# Side-chain swaps in a minibinder for a bacterial nucleotidyltransferase domain

The surface this binder covers centres on a helix with exposed aromatic and other nonpolar side chains, bordered by loops and a strand that carry charged groups. It belongs to a bacterial polymerase beta nucleotidyltransferase domain-containing protein.

Target sequence: MIALDKHGMECAREFNVKAVWIFGSSLEDNSVANDIDLAVEGIPPELFFKFYARLFMALPKPVDLVDLSQDIPIASIIRAKGVNIYER

The starting design, a helical minibinder of 92 residues: NFLEKNYKGLTEKEVKEILEEMVKIAKKKSNKELEEMKNKAKGKEKKYVLLLIMAKGYIKQVKYLKEKGEEKKLIEANKKVLKDFKEILESN

Backbone model:
């Protein structure tokens, strides 16, 4: 399981997000070239792009980030099958 | 060209034009390509790559906000990205 490293934890704390989840292919085996699929809760919408960029720069694989606060169609799946890796 | 410029005192119009160009480039880059650029970037290239990835995040954010009809939040997001772009462009 991929954990949020020290730099990713610092990013989450800096932006004062409520929670971060890992989901999708990131929960499966070590397939080559997989993105890190993350979901964030409790981020002001105007800061999403900056948080996305900070995580992308800090983590060892390309990041795919979704905002659970936007009540997106995949949110129920992420909450049911994802792993909470950061909580404020 | 971008790497050779020393940006100082950018107007809002100039920052907006730069953002629009970075958005066009970001739309054409895969996550794998952006990761490769990130890993190869040195010096001023890190600033360029950061701005490009911010533009990618902004594209995603705008898509979400438009789908929800969040016009006020769209204005706020545009204002914030322009401010952050200006600050990064003008930094050393």
């Amino acid at each position: 399981m991929i954990a949020l490293d020290k730099h990713g934890m610092e990013c989450a704390r800096e932006f004062n997000v409520k929670a971060v989840w890992i989901f999708g292919s990131s929960l499966e085996d070590n397939s080559v070239a997989n993105d890190i699929d993350l979901a964030v809760e409790g981020i002001p919408p105007e800061l999403f792009f900056k948080f996305y960029a900070r995580l992308f720069m800090a983590l060892p694989k390309p990041v795919d980030l979704v905002d659970l606060s936007q009540d997106i169609p995949i949110a129920s799946i992420i909450r049911a099958k994802g792993v909470n890796i950061y909580e404020r | 060209n971008f790497l050779e410029k020393n940006y100082k005192g950018l107007t809002e119009k100039e920052v907006k034009e730069i953002l629009e160009e970075m958005v066009k480039i970001a739309k054409k880059k895969s996550n794998k390509e952006l990761e490769e650029m990130k890993n190869k970037a040195k010096g001023k290239e890190k600033k360029y790559v950061l701005l490009l990835i911010m533009a990618k995040g902004y594209i995603k954010q705008v898509k979400y906000l438009k789908e929800k009809g969040e016009e006020k939040k769209l204005i706020e997001a545009n204002k914030k990205v322009l401010k952050d772009f200006k600050e990064i462009l003008e930094s050393n």

Every structure and outcome here is a prediction, with no affinity measurement behind it. Each candidate is made from the best design so far, called the parent, and compared with it. Target residues are marked as such, and all others are the binder's.

## N31I, L34R, K80A and V81L

What happens when helices 2 and 4 change together? Computed binding drops sharply, and no reliable complex emerges. In the parent, N31 hydrogen-bonds to target D35, L34 rests on target F56, and K80 and V81 meet target F49. Losing the hydrogen bond or putting a charge at a nonpolar contact could hurt, but the swaps cannot be separated.

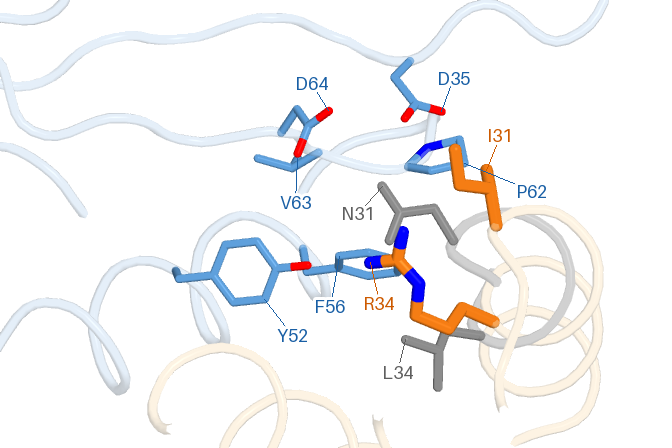
N31I and L34R laid onto the parent's pose near target D35 and F56, with old side chains gray, new ones orange and target residues blue. Throughout, dashed lines are the polar contacts of just the one model drawn; the description keeps to bonds found in a majority of the models.

## L50M, I53V, L65Y and D84A

How do three swaps in helix 3 and one in helix 4 fare? They are predicted to be advantageous, and this candidate becomes the parent.

Where L50 only grazed the surface, M50 lies against target A53, R54 and M57, perhaps because its flexible chain reaches farther. Y65 adds a hydrogen bond to target Q70, which a leucine side chain cannot make. V53 keeps isoleucine's partners, while K46 and V49 gain contact with target M57. Together, these gains apparently outweigh the losses, which include D84's salt bridge to target K50 and some packing on target Y52.

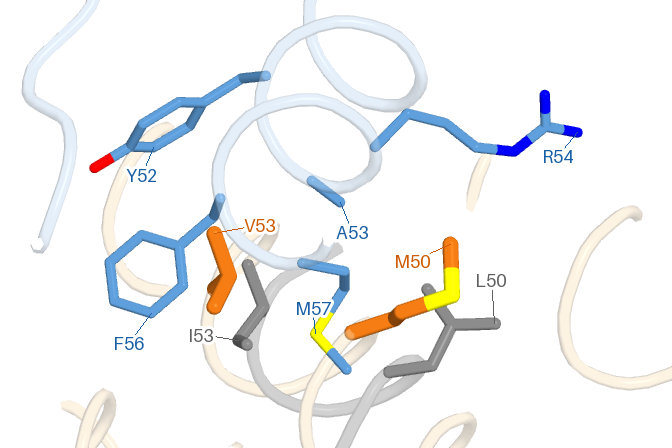
I53V and L50M beside target Y52, A53, R54, F56 and M57.

## N31D, E35K, K60E and A77V

What does rearranging the charges do? This set is expected to reduce affinity greatly, and the binder adopts a different pose. In the parent, N31 hydrogen-bonds to target D35 and D64, K60 pairs with target D64, and E35 lies against target K61. All three charged swaps would bring like charges together, which may explain the move. V77 ends up on target M57, whereas A77 was near target F49.

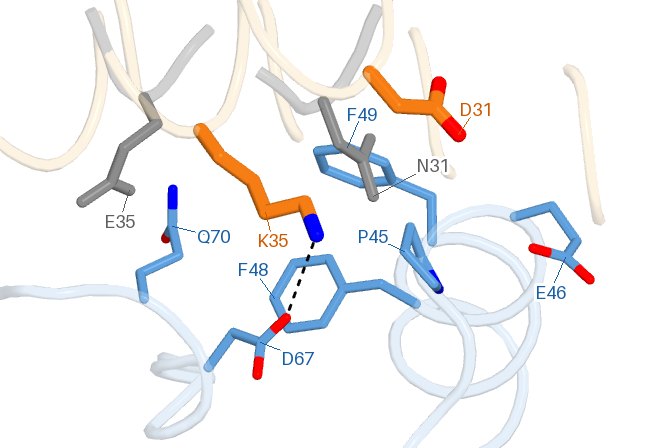
E35K and N31D with the parent laid onto the new pose, near target F48, F49 and D67.

## L34M, Y58Q, K73H and K83R

And these swaps, spread over three helices? They are predicted to be severely damaging, leaving the binder's placement uncertain. K73 and K83 hardly reach the target in the parent, whereas L34 touches target F56 and Y58 touches target F49. Losing the aromatic ring at 58 is one possible cause.

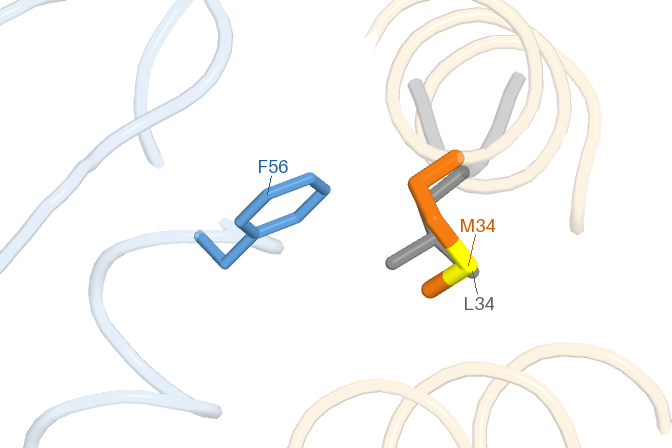
L34M laid onto the parent's pose beside target F56.

## E35M, V49I, V53Q and A84E

What comes of mostly larger side chains? Computed binding goes down. Each new residue makes extra contacts, including a hydrogen bond from Q53 to target Y52. However, N31 loses its bond to target D64, and M54 leaves target K50 and A53. Added bulk may disturb the fit elsewhere.

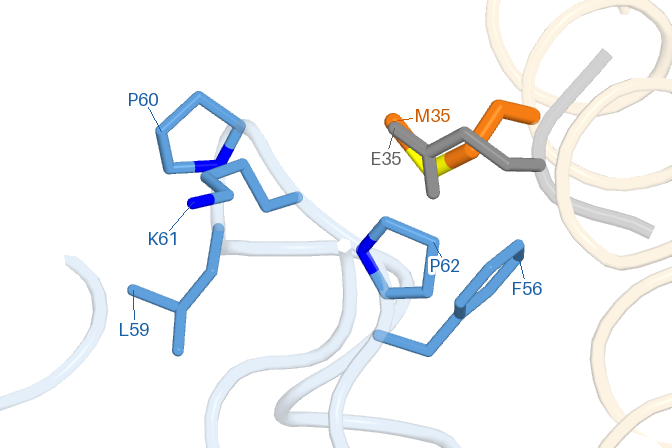
E35M beside target F56, P60, K61 and P62.

## L34Y, V53A, A84R and E87G

How does the interface respond to these changes in size and charge? Predicted binding diminishes drastically, with no dependable pose. L34 and V53 both touch target F56 in the parent, so resizing them may spoil that fit. The other swaps remove E87's salt bridge to target K50 and put a positive charge beside that lysine.

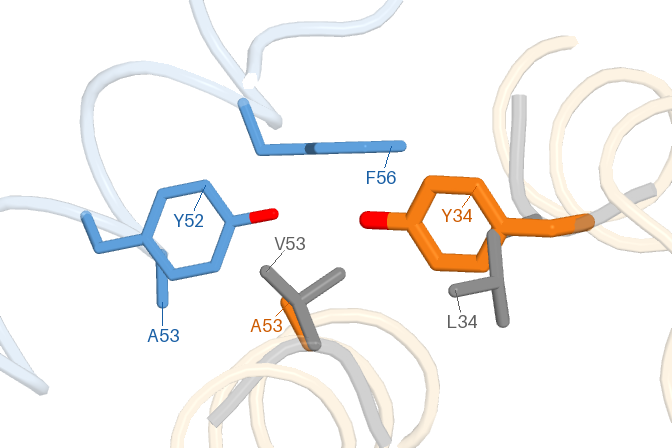
V53A and L34Y laid onto the parent's pose near target Y52, A53 and F56.

## Q61L

Does leucine suit position 61? The swap is expected to reduce affinity. Q61 lies against target F49, while L61 merely brushes target P45, and Y58 also loses its contact with target F49. Branched leucine seems to fit less well than glutamine, despite being more hydrophobic.

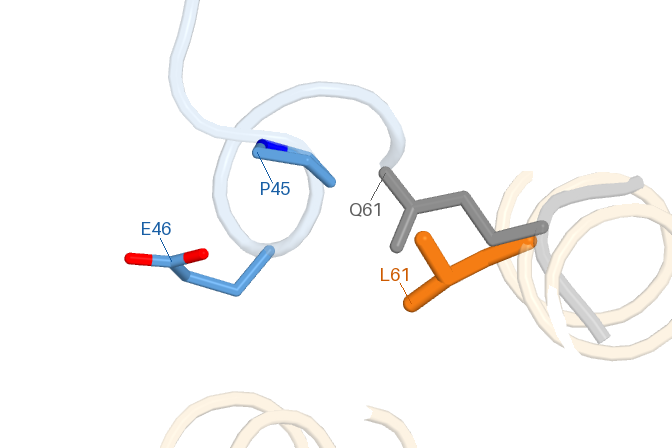
Q61L with the parent laid onto the new pose, near target P45 and E46.

## K38I

Can isoleucine stand in for this lysine? Computed binding falls steeply, and no trustworthy pose remains. K38 lays its chain on target F56 and M57 and hydrogen-bonds to the backbone of target F56 and L59. It probably caps the end of the target helix, where carbonyl oxygens are exposed. Isoleucine has neither the reach nor the donor group for that.

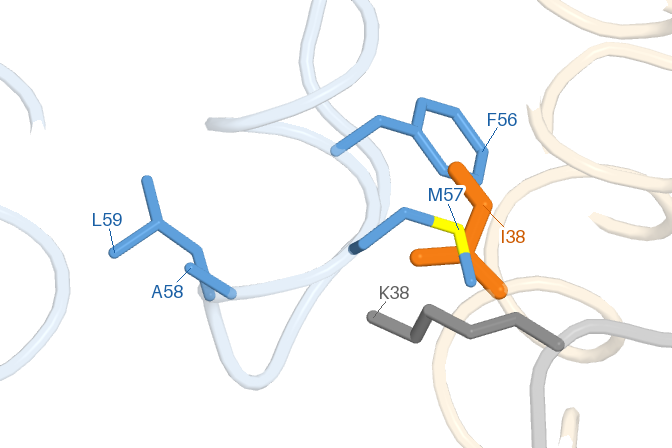
K38I laid onto the parent's pose near target F56, M57 and L59.

## V53I

What if position 53 returns to isoleucine? The swap is predicted to be tolerated, with essentially no change, and the parent keeps valine. Both residues touch target Y52, A53 and F56. I53 also reaches target M57 as V49 loses it, so the extra carbon appears mainly to redistribute the packing.

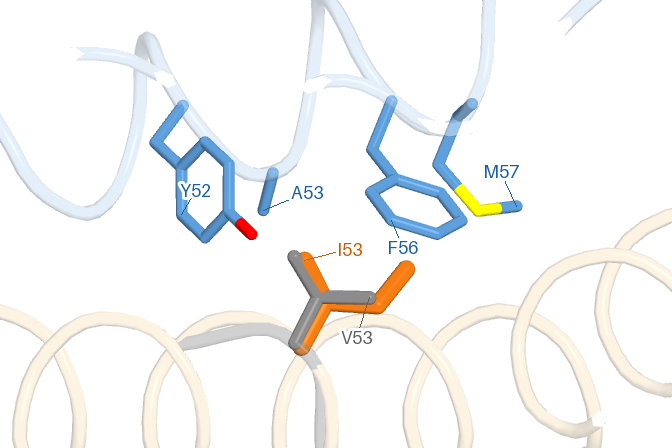
V53I against target Y52, A53, F56 and M57.

## K46R, K83R, A84K and E87K

How does a more positive binder fare? These swaps are predicted to be highly damaging, and the complex cannot be modelled with confidence. In the parent, A84 touches target K50 and E87 forms a salt bridge with it. Two lysines there would plausibly turn attraction into repulsion, though the arginines may contribute too.

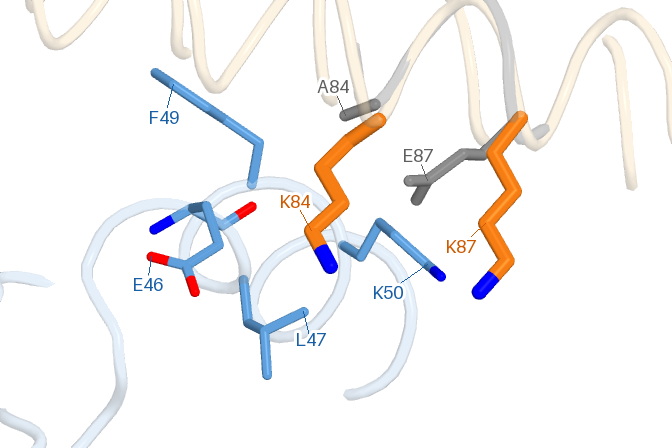
A84K and E87K laid onto the parent's pose near target E46, F49 and K50.

## K38E

What about reversing the charge at 38? Expected affinity is greatly reduced, with no convincing pose. Glutamate cannot donate lysine's hydrogen bonds to the backbone of target F56 and L59, and its negative charge is probably unwelcome near those carbonyls.

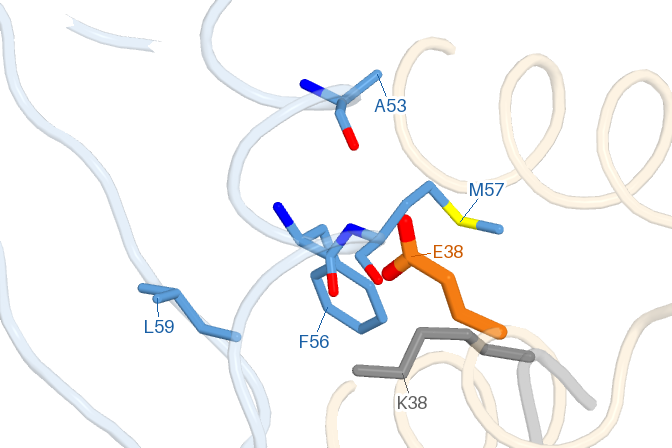
K38E laid onto the parent's pose near target F56, M57 and L59.

## K80N

Does a shorter, neutral residue suit position 80? It is predicted to boost binding, and this candidate becomes the parent. N80 touches target P45, E46 and F49, just as K80 did, so the contacts do not explain the gain.

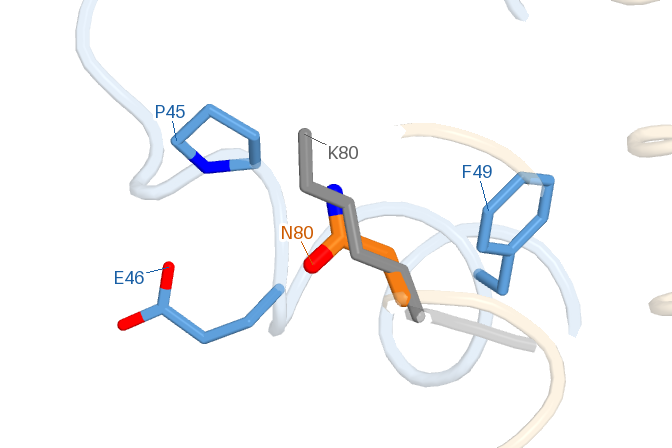
K80N beside target P45, E46 and F49.

## K46L, G57F, Q61D and Y65T

What follows from reshaping helix 3? Computed binding declines. F57 reaches target F48, F49, Y52 and L65, where glycine made almost no contact. But T65 gives up tyrosine's hydrogen bond to target Q70, and N31 loses its bonds to target D35 and D64. The new packing may not repay those polar losses.

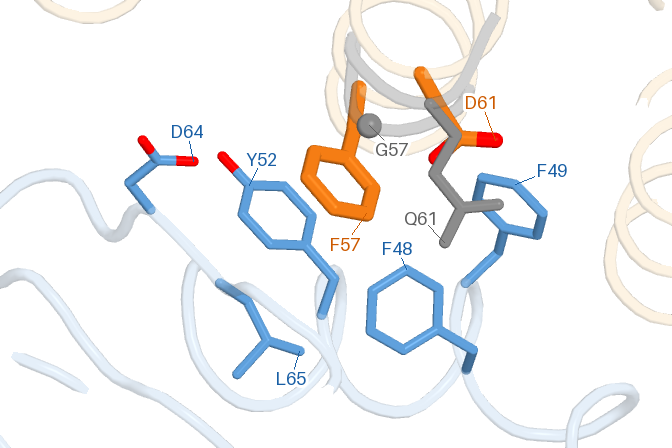
G57F and Q61D near target F48, F49, Y52 and L65.

## K38Y

Can tyrosine do lysine's job at 38? The swap is predicted to diminish binding greatly. Y38 still touches target M57, but the backbone hydrogen bonds disappear, and K46 and V49 lose their hold on target M57. A ring with a hydroxyl seems a poor substitute for a flexible chain ending in an amine.

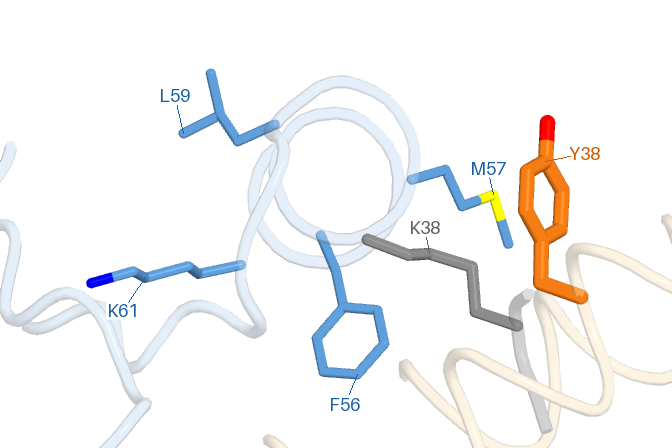
K38Y near target F56, M57, L59 and K61.

## Y58A, Y65W, V81L and A84L

What if hydrophobic bulk is redistributed? Computed binding goes far down. All four positions keep their target partners, but W65 only touches target Q70, where Y65 made a hydrogen bond. A58 offers target F49 much less surface, and Y64 loses target P73. These modest changes only partly explain so large a fall.

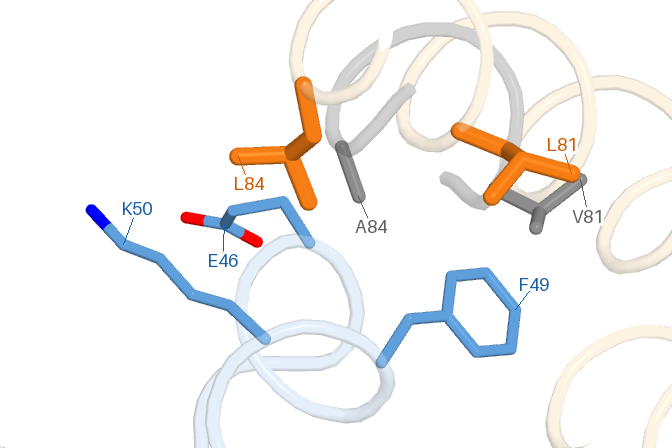
A84L and V81L near target E46, F49 and K50.

## V53W, K60H, V81L and I88D

How does a large central ring fare alongside altered charges? The combination is predicted to be damaging. D88 gains a salt bridge to target K50, but H60 loses the one to target D64. W53 trades target A53 for target P62, and L34 comes off target F56, which may reflect crowding.

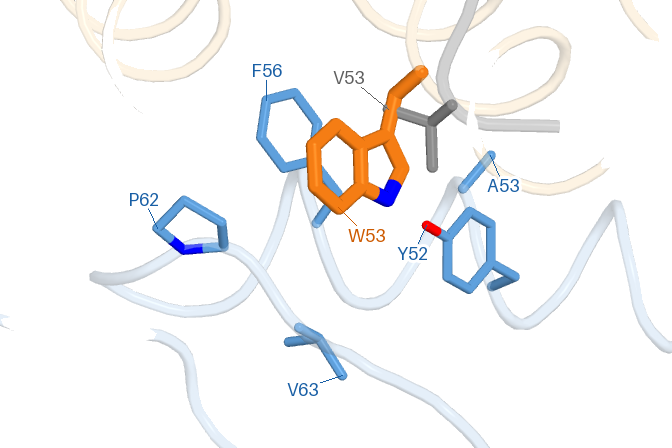
V53W among target Y52, A53, F56 and P62.

## L34V

Does position 34 need leucine's length? Valine is predicted to be tolerated, leaving computed binding about level, and the parent keeps leucine. V34 still rests on target F56, so a smaller nonpolar residue seems sufficient, even though A84 loses contact with target K50.

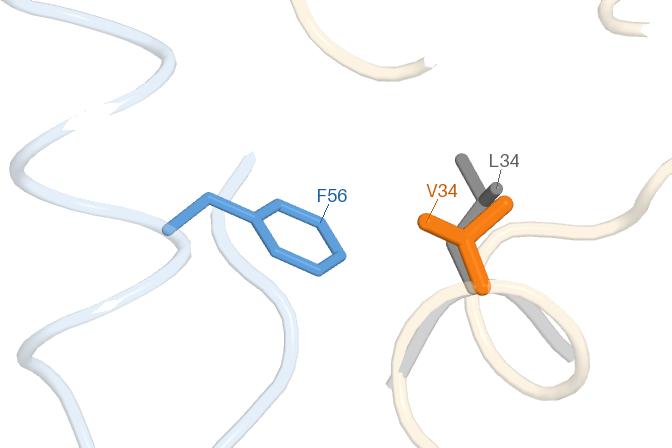
L34V beside target F56.

## What this target wants from a binder

The best design is the K80N candidate, which also carries L50M, I53V, L65Y and D84A. Its predicted binding is far better than the starting design's, and its interface is modelled with confidence.

Final sequence: NFLEKNYKGLTEKEVKEILEEMVKIAKKKSNKELEEMKNKAKGKEKKYVMLLVMAKGYIKQVKYYKEKGEEKKLIEANKNVLKAFKEILESN

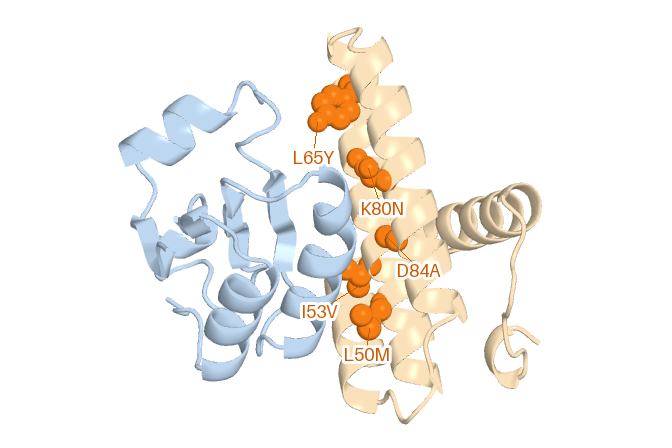
The final complex, with the target pale blue, the binder pale orange and side chains that differ from the start as orange spheres.

The clearest preference in the predictions is lysine at 38, hydrogen-bonded to the backbone of target F56 and L59. Isoleucine, glutamate and tyrosine there each cut computed binding sharply. Single swaps also favor glutamine over leucine at 61 and asparagine over lysine at 80.

Along the target helix, the predictions favor moderately sized nonpolar residues: leucine or valine at 34, and valine or isoleucine at 53. The best design also sets M50 on target M57, and M54, Y58 and V81 on target F49.

At the rim, the evidence comes from combined swaps and is less certain. It favors N31 and K60 facing the target's aspartates, Y65 bonded to target Q70, and a small A84 with an acidic E87 beside target K50. The predictions argue against pairing like charges at these sites, and against adding bulk at the expense of existing hydrogen bonds.